# Reworking a Nanobody's Loops Against a Carboxymuconolactone Decarboxylase-like Protein

The target is a carboxymuconolactone decarboxylase-like domain-containing protein from Pseudomonadota, and the binder is a nanobody.

Target sequence: MSDNSYWDAGYAHMVRMMGPEFAKAMEVNAGSGGFAADVGKMAVEFAFGAVWSRPGLELKHRSAVVIGALIASRQPDELRNHLRFGLNNGLSVEEIQEIIIQTLPYVGFPAVSSALGVAIEVLRERGLDGGMRSAEESGLL
Starting nanobody, the first current lead: QVQLVESGGGLVQVGGSLRLSCVVSGSVSRILVVGWYRQAPGKRREMVADIIVDTSINYAGSVKGRFTISRDNAKKTSYLQMNNVKPEDTGVYYCRLYSYDDYWGQGTQVTVSS

This is the structural model for those sequences.
């Protein structure tokens, strides 16, 4: 039936998580032959098609794992993306808050403070921030 | 040329059941995602259930355990079985099919009365 099930599964996850316009842009880039286009193809096939597609863990829990890893590795740009994806996968504002808090004993306050700043920005763009202020906005950092 | 036609909507009493159908007409090569969304007046369209083909079946938390999505590939049809409906399930229900192009139906009204 499917000749490249990893690509199809990965693309389907991208459409669901990121929207069809982003997924189409990635498809165009992956097929372009341009600078490092194969990295985009590997992201679709391997990250989304082979890993995100696995049974045994719900999509929102997979997002929680990725968010935790990105907080620990101090990757704010990718954290911003995966907070957006986590909301699309069904994480609530409260669940995002608890995910960030859960990392505190293991990554420390500076990493958590940075993550809170990113999270508040994402929540604001969705109208979900409820008047939150980051540590920087409150003068704490 | 590809059209999605929903049917089965209507009035249903609280606690009752309803089955929505979505038939695909036209030629579609590779189906990647099949889903049902709903929209209440003044609210954003939200996912109710979807199937990432050959991968997973996903439900919104508010309908998990009450609604079931399924598909019949031979009939090019997807179904949403709605059991134990609640007033908050009222809205326009849209089927979605993604096959590298994104297709939506025109919607079918579901109204839950007490």
């Amino acid at each position: 039936m499917s000749d490249n099930s990893y690509w199809d599964a990965g693309y389907a996850h991208m459409v669901r998580m990121m929207g069809p316009e982003f997924a189409k842009a990635m498809e165009v880039n992956a097929g372009s032959g341009g600078f490092a286009a194969d990295v985009g193809k590997m992201a679709v096939e391997f990250a989304f098609g082979a890993v995100w597609s696995r049974p045994g863990l719900e999509l929102k829990h997979r997002s929680a794992v990725v968010i935790g890893a990105l907080i620990a590795s101090r990757q704010p740009d990718e954290l911003r993306n995966h907070l957006r994806f986590g909301l699309n996968n069904g994480l609530s504002v409260e669940e995002i808050q608890e995910i960030i808090i859960q990392t505190l004993p293991y990554v420390g306050f500076p990493a958590v403070s940075s993550a809170l700043g990113v999270a508040i920005e994402v929540l604001r763009e969705r109208g979900l921030d409820g008047g939150m202020r980051s540590a920087e906005e409150s003068g704490l950092l | 040329q590809v059209q999605l036609v929903e049917s089965g909507g209507g009035l249903v009493q609280v606690g009752g059941s309803l089955r929505l159908s979505c038939v695909v007409s036209g030629s579609v090569s590779r189906i990647l995602v099949v889903g049902w969304y709903r929209q209440a007046p003044g609210k954003r369209r939200e996912m109710v259930a979807d199937i990432i083909v050959d991968t997973s079946i996903n439900y919104a938390g508010s309908v998990k355990g009450r609604f079931t999505i399924s598909r019949d590939n031979a009939k090019k049809t997807s179904y949403l079985q709605m059991n134990n409906v609640k007033p908050e399930d009222t809205g326009v229900y849209y089927c979605r099919l993604y096959s590298y192009d994104d297709y939506w139906g025109q919607g079918t009204q579901v109204t839950v009365s007490s």

Every structure and every binding outcome described here was computed, not measured at the bench.

## Step 1: R96N/Y98F/D101I

All three substitutions fell in CDR3. In the starting design, the binder's Y98 packed against the target's Y11, V15 and P20. R96 only grazed V15 and P20, and D101 had no steady contact.

The variant came out level with the current lead in the prediction, so the starting design stayed in place. F98 kept Y11 and V15 but lost P20, while N96 gained a hydrogen bond to the target's R16. In CDR2, D50 no longer packed on R16, though V33 in CDR1 now did. These small gains and losses may simply have offset one another.

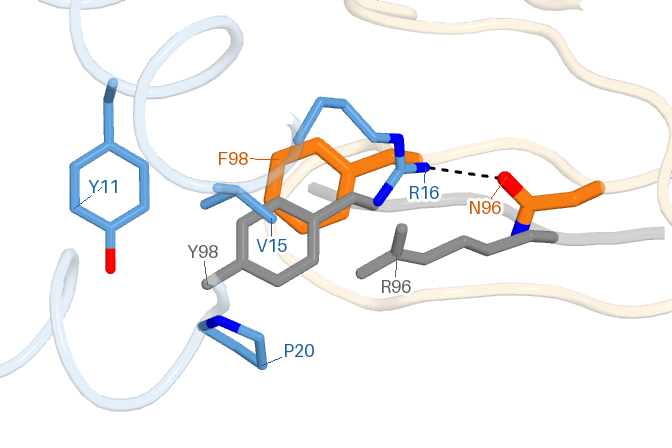
Y98F and R96N beside target residues Y11, V15, R16 and P20, with the old side chains in gray, the new ones in orange and the target in blue. Each close-up shows one of several predicted models, with close polar atoms joined by dashes; some don't hold up in repeat predictions, and the text doesn't count them.

## Step 2: R30Y/R96G

R30, in CDR1, formed a salt bridge with the target's D8. R96 had only its light touch on V15 and P20.

This variant came out behind in the prediction, and the current lead was kept. The model gave no pose reliable enough to read new contacts from. Tyrosine carries no positive charge to pair with D8, which probably hurt, but the loss of the R96 side chain cannot be ruled out as a contributor.

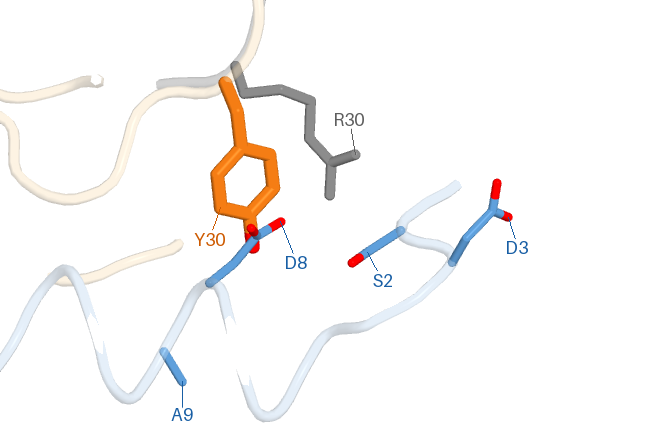
R30Y, laid onto the earlier design's pose, near target residues S2, D3, D8 and A9.

## Step 3: D50P/D101E

D50, in CDR2, both packed against the target's R16 and formed a salt bridge with it. D101 still had no steady contact, and its change to glutamate preserved the negative charge.

The pair came out behind in the prediction, leaving the lead unchanged. Its pose was too uncertain to interpret. Proline is uncharged and cannot replace the salt bridge to R16, so D50P is the likelier source of the loss, although the two substitutions were not tested apart.

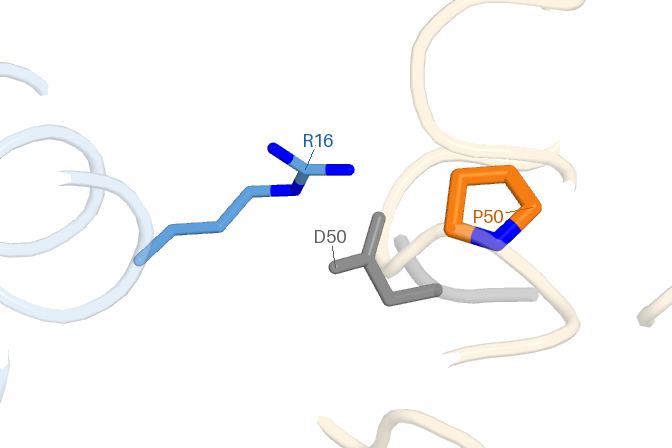
D50P, laid onto the earlier design's pose, facing the target's R16.

## Step 4: L32F/N58A/Y98F

L32, in CDR1, packed on the target's D8 and A12. N58, in CDR2, packed on L59, and Y98 covered Y11, V15 and P20.

The triple variant came out behind in the prediction and was not carried forward. No dependable pose emerged. Y98F had already appeared in a variant that held level, so suspicion leans toward L32F or N58A, but the contacts cannot say which.

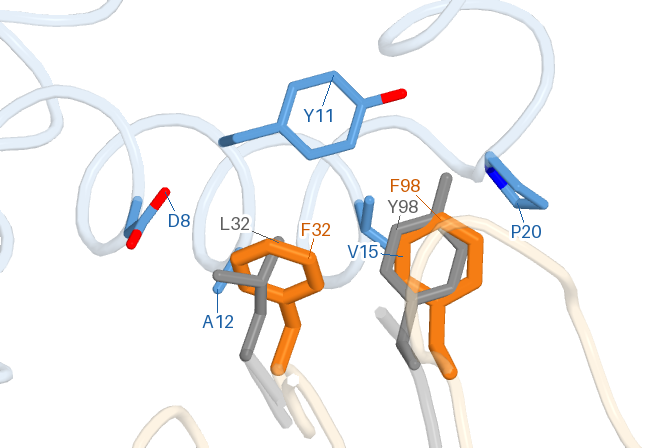
Y98F and L32F near target residues D8, Y11, A12, V15 and P20.

## Step 5: T55I/R96K

T55, in CDR2, packed against the target's H13 and S53. R96 sat at the edge of V15 and P20, and lysine kept its positive charge.

The prediction put this variant level with the current lead, which therefore stayed. With no trustworthy pose, the new contacts are unknown. The result suggests that, in this version of the binder, a greasier residue 55 and a different positive side chain at 96 were tolerated together.

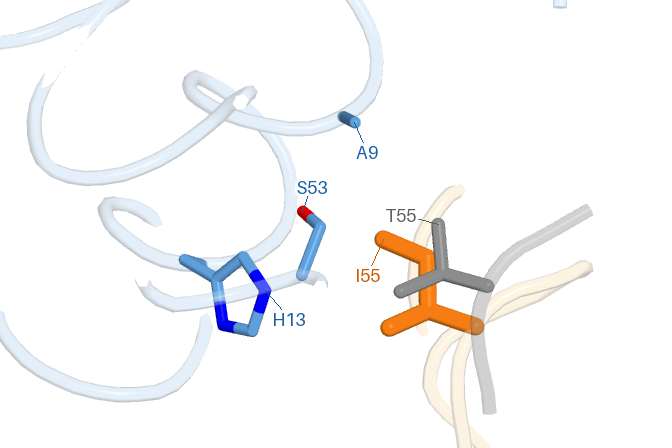
T55I near target residues A9, H13 and S53.

## Step 6: Y98L/D101S

Y98 still packed on the target's Y11, V15 and P20, and D101 still touched nothing steadily.

This variant came out ahead in the prediction and became the current lead. The whole pose shifted. L98 packed on V15 and P20, and S101 lightly touched P20. L32 gave up D8 but gained Y11 and V15 while keeping A12. V33 moved from A12 to R16, and Y100 lost its hydrogen bond to W7. A plausible reason is that the smaller, nonpolar leucine let CDR3 settle differently, giving L32 more nonpolar surface to cover.

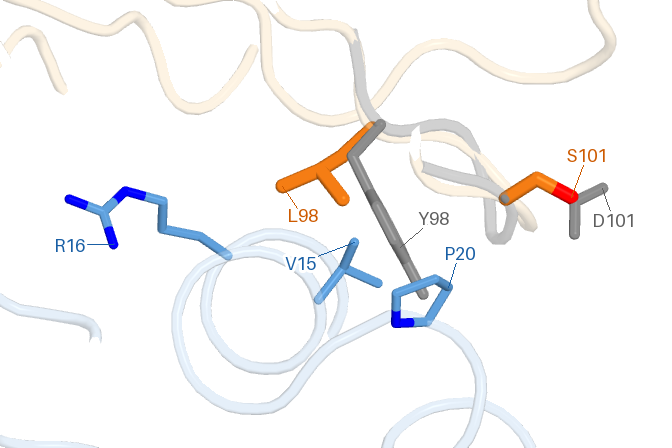
Y98L and D101S near target residues V15, R16 and P20, with the old binder laid onto the new pose.

## Step 7: I52Q/L98V

I52, in CDR2, packed on the target's A12, H13 and R16. L98, newly in place, packed on V15 and P20.

The variant came out far behind in the prediction, so the lead held. Its pose could not be trusted. Glutamine puts a polar group where a nonpolar one had packed, and valine is shorter than leucine; either change could have weakened the packing.

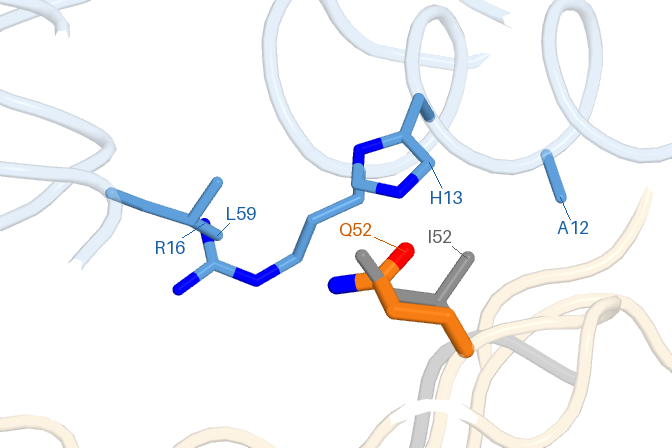
I52Q, laid onto the earlier design's pose, near target residues A12, H13, R16 and L59.

## Step 8: Y59D/S99R

Y59, at the end of CDR2, made no steady contact with the target. S99, in CDR3, only brushed V15 and P20.

Here too the prediction placed the variant far behind, and the lead was unchanged. No clear pose was found. A large, charged arginine is a poor match for nonpolar V15 and P20, which may account for part of the drop; the contacts do not show what Y59D did.

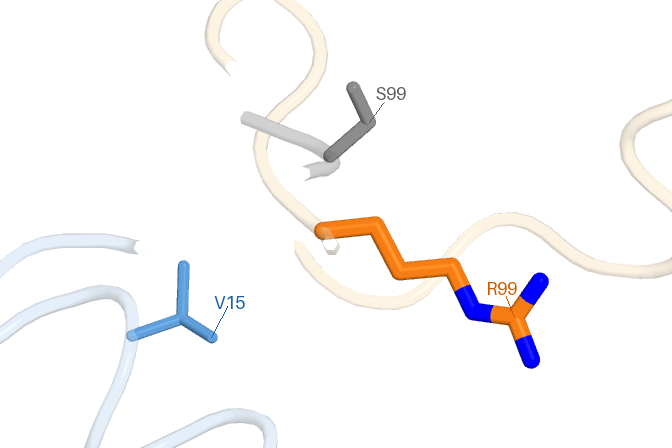
S99R near the target's V15.

## Step 9: L32Y/D102T

After the earlier shift, L32 packed on the target's Y11, A12 and V15. D102, in CDR3, barely reached P20.

The variant came out ahead in the prediction and took over as the current lead. Y32 packed on the same three residues, and T102 kept the faint touch on P20. Elsewhere, packing was lost between D50 and R16, N58 and L59, and L98 and P20, though D50 kept its salt bridge. The contact list alone does not explain the gain; an aromatic ring beside the target's Y11 may suit this spot better than leucine.

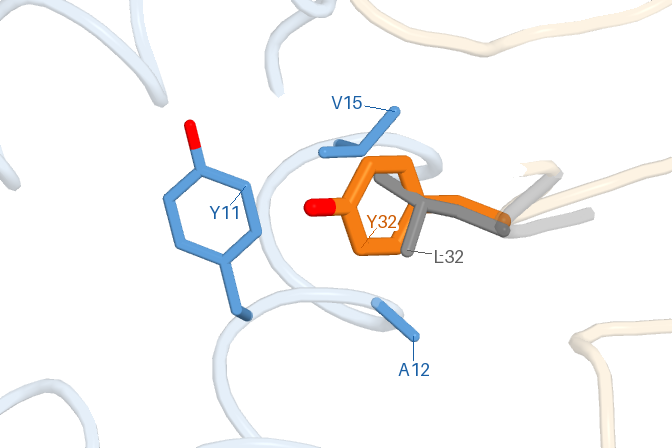
L32Y near target residues Y11, A12 and V15.

## Step 10: R30V/Y32V

R30 held its salt bridge with the target's D8, and Y32 packed on Y11, A12 and V15.

This variant came out far behind in the prediction, and the lead remained. It had no pose worth interpreting. Valine offers neither a charge for D8 nor an aromatic ring for Y11, so both losses may have counted.

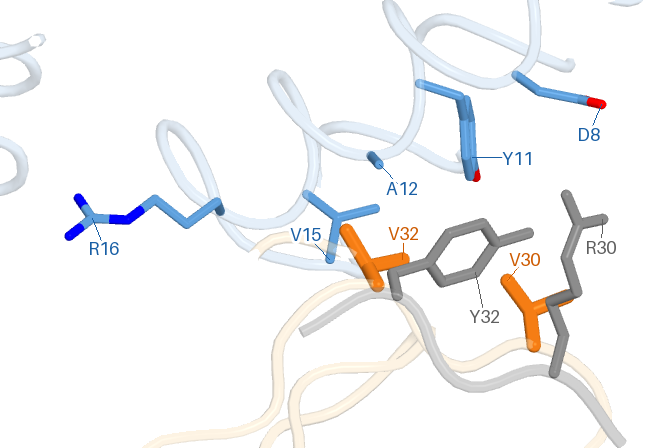
Y32V and R30V, laid onto the earlier design's pose, near target residues D8, Y11, A12, V15 and R16.

## Step 11: Y32R/D50N

Y32 packed on the same trio, and D50 formed its salt bridge with the target's R16.

The prediction again set the variant far behind, so nothing was carried forward. The pose was unclear. Asparagine has no charge to pair with R16, while arginine brings a positive charge to a largely nonpolar patch; the two effects cannot be separated.

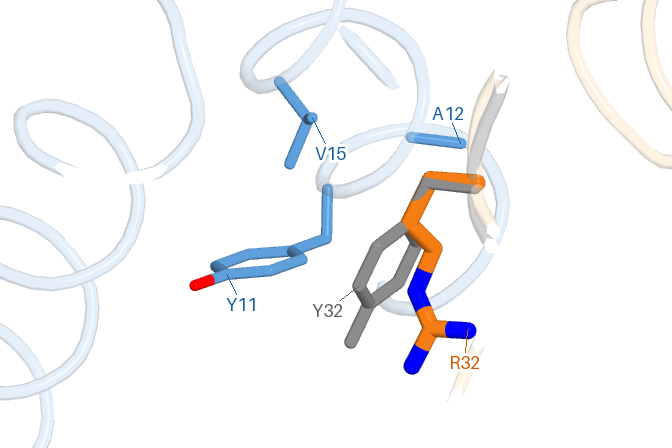
Y32R, laid onto the earlier design's pose, near target residues Y11, A12 and V15.

## Step 12: V33I/T55I

V33 packed on the target's R16, and T55 on H13 and S53.

Small as these substitutions look, the variant came out far behind in the prediction and the lead stood. With no confident structure, the contacts give no explanation. T55I had been tolerated before, but in an earlier lead with a different pose, so V33I cannot be blamed with certainty. Extra bulk may not have fit at one or both positions.

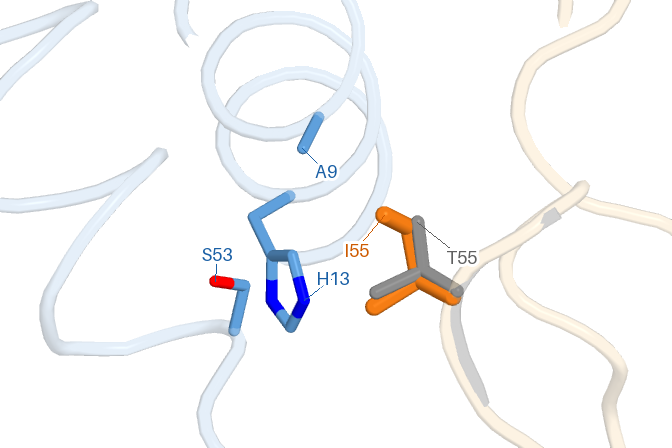
T55I, laid onto the earlier design's pose, near target residues A9, H13 and S53.

## Step 13: Y32L/D50Q/I52V

Y32 covered Y11, A12 and V15, D50 paired with R16, and I52 packed on A12, H13 and R16, all on the target.

The triple variant came out far behind in the prediction and was dropped. Its new contacts could not be read. Glutamine is neutral and cannot keep the salt bridge, leucine lacks the ring, and valine is smaller than isoleucine. Any of these could have contributed.

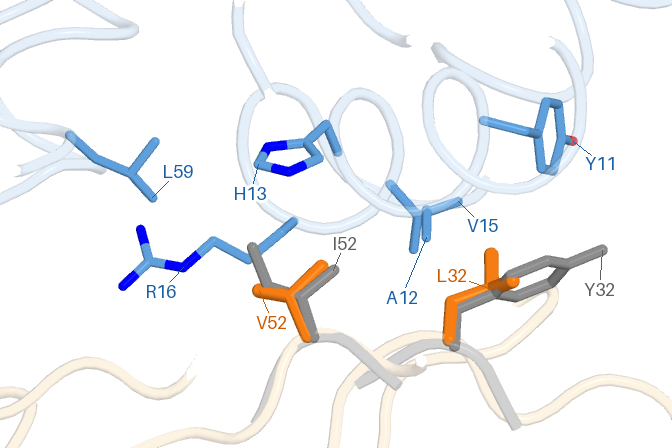
Y32L and I52V, laid onto the earlier design's pose, near target residues Y11, A12, H13, V15, R16 and L59.

## Step 14: N58S/L98M/Y100D

N58 now only skimmed the target's R16 and L59. L98 packed on V15, and Y100, in CDR3, lightly touched P20.

This variant came out ahead in the prediction and became the current lead. M98 packed on both V15 and R16, S58 had no steady contact, and D100 kept its slight touch on P20. One drawback appeared: the binder's R96 now sat close to R16, like charge near like. Methionine's longer nonpolar side chain may explain the wider reach at 98, but the gain belongs to the three substitutions together.

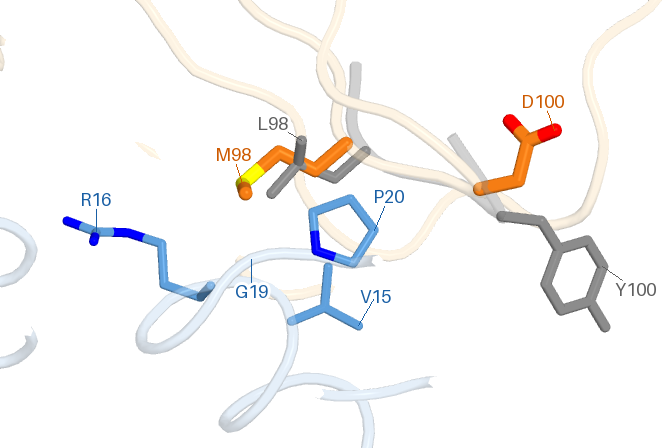
L98M and Y100D near target residues V15, R16, G19 and P20.

## Step 15: Y32L/S56I

Y32 packed on Y11, A12 and V15. S56, in CDR2, barely met the target's H13.

The variant came out far behind in the prediction, and the lead was retained. This time the pose was readable: L32 packed on the same three residues, and I56 gained H13 and S53 while T55 lost H13. The contacts do not account for so large a drop, though losing the aromatic ring at 32 is a reasonable suspect.

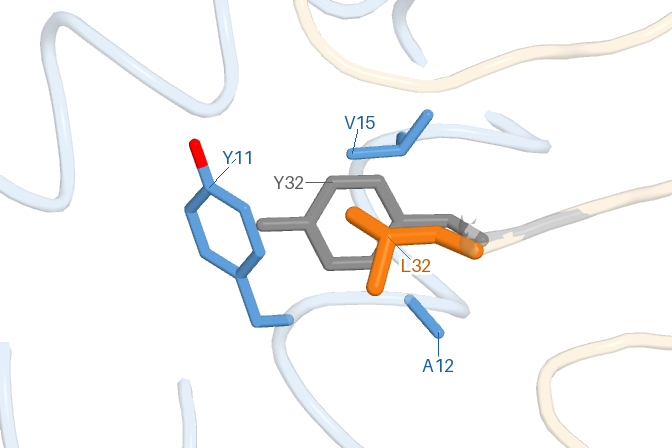
Y32L near target residues Y11, A12 and V15.

## Step 16: V33E/I52L

V33 packed on the target's R16, and I52 on A12, H13 and R16.

The prediction placed this variant far behind, leaving the lead as it was. No reliable pose was available. A negative charge near R16 might look attractive on paper, yet it brought no visible benefit here. The contacts cannot show whether E33, the reshaped side chain at 52, or both did the damage.

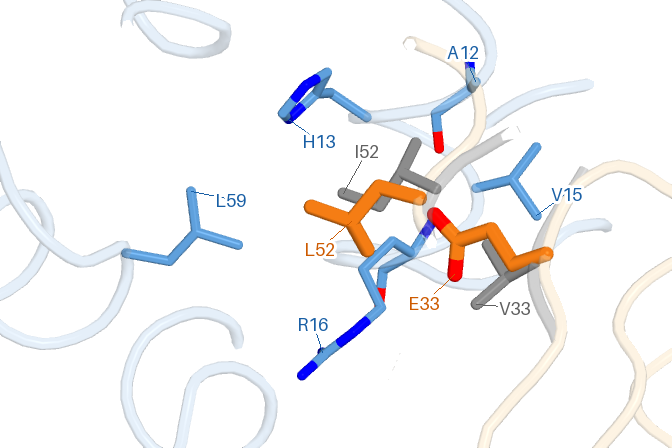
I52L and V33E, laid onto the earlier design's pose, near target residues A12, H13, V15, R16 and L59.

## Step 17: V53I/S56I

V53, in CDR2, scarcely touched the target's A12, and S56 scarcely touched H13.

The variant came out behind in the prediction, so the lead was kept. I53 packed on D8 and A12, and I56 on H13 and S53, but T55 lost its packing on H13. More nonpolar contact did not bring a better prediction; perhaps the bulk at 56 displaced a threonine that already suited H13.

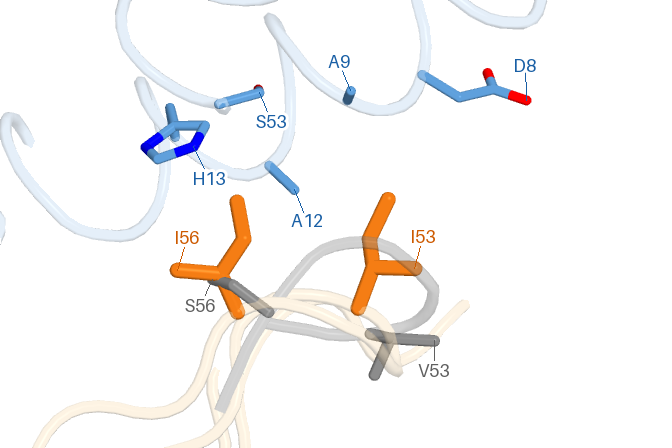
V53I and S56I near target residues D8, A9, A12, H13 and S53.

## Step 18: Y32L/V53I/S56I

This variant repeated the previous pair and added Y32L. Y32 packed on Y11, A12 and V15, while V53 and S56 had only their faint touches on A12 and H13.

It came out far behind in the prediction, and the lead stood. L32 kept all three of Y32's partners, I53 packed on D8, A9 and A12, and I56 again took H13 and S53 as T55 lost H13. Because only residue 32 separates this variant from the previous one, the deeper drop can be tied to Y32L. The likely reason is the lost aromatic ring, since the contact partners were unchanged.

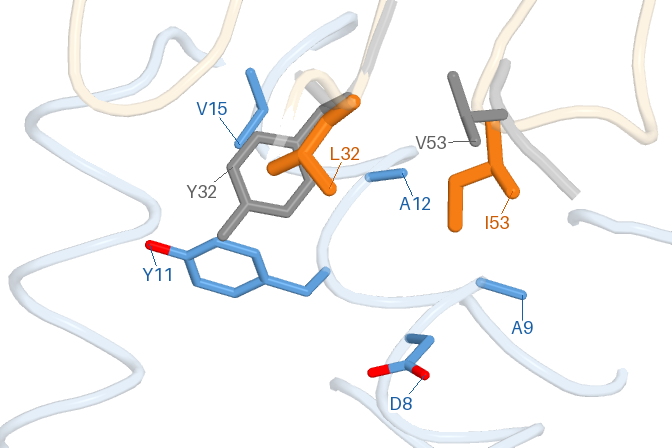
Y32L and V53I near target residues D8, A9, Y11, A12 and V15.

## The final design

The best design overall was the one from step 14, which came out far ahead of the starting nanobody in the prediction. Confidence in its modelled interface is moderate.

Final sequence: QVQLVESGGGLVQVGGSLRLSCVVSGSVSRIYVVGWYRQAPGKRREMVADIIVDTSISYAGSVKGRFTISRDNAKKTSYLQMNNVKPEDTGVYYCRLMSDSTYWGQGTQVTVSS

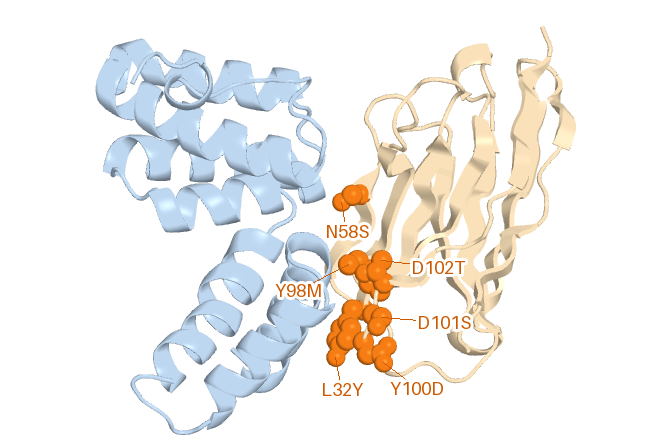
The whole final complex, with the target in pale blue, the binder in pale orange and the side chains that differ from the start as orange spheres.

## What this target wants from a binder

The predictions favor a binder that lays nonpolar side chains along the target's helical A12 and V15 and places charges to match D8 and R16.

Position 32 has the clearest lesson: tyrosine, packed on Y11, A12 and V15, was favored over leucine, and valine and arginine also fell behind in combinations. Position 98 favored a flexible nonpolar side chain, with leucine and then methionine appearing in leads, though always alongside other substitutions.

Position 30 appears to need a positive charge for D8, and position 50 a negative one for R16. Every variant that removed either charge fell behind, but never as a lone substitution. Isoleucine at 52 and valine at 33 are also best kept, with the same caution.

Around H13, the predictions favor threonine at 55 with small serine at 56; adding bulk at 53 and 56 together did not help. Position 96 tolerated some change early on, and its arginine now sits near R16, so it remains an open question. What to avoid is charge set against the nonpolar patch, lost salt bridges, and extra bulk added only to gain contact.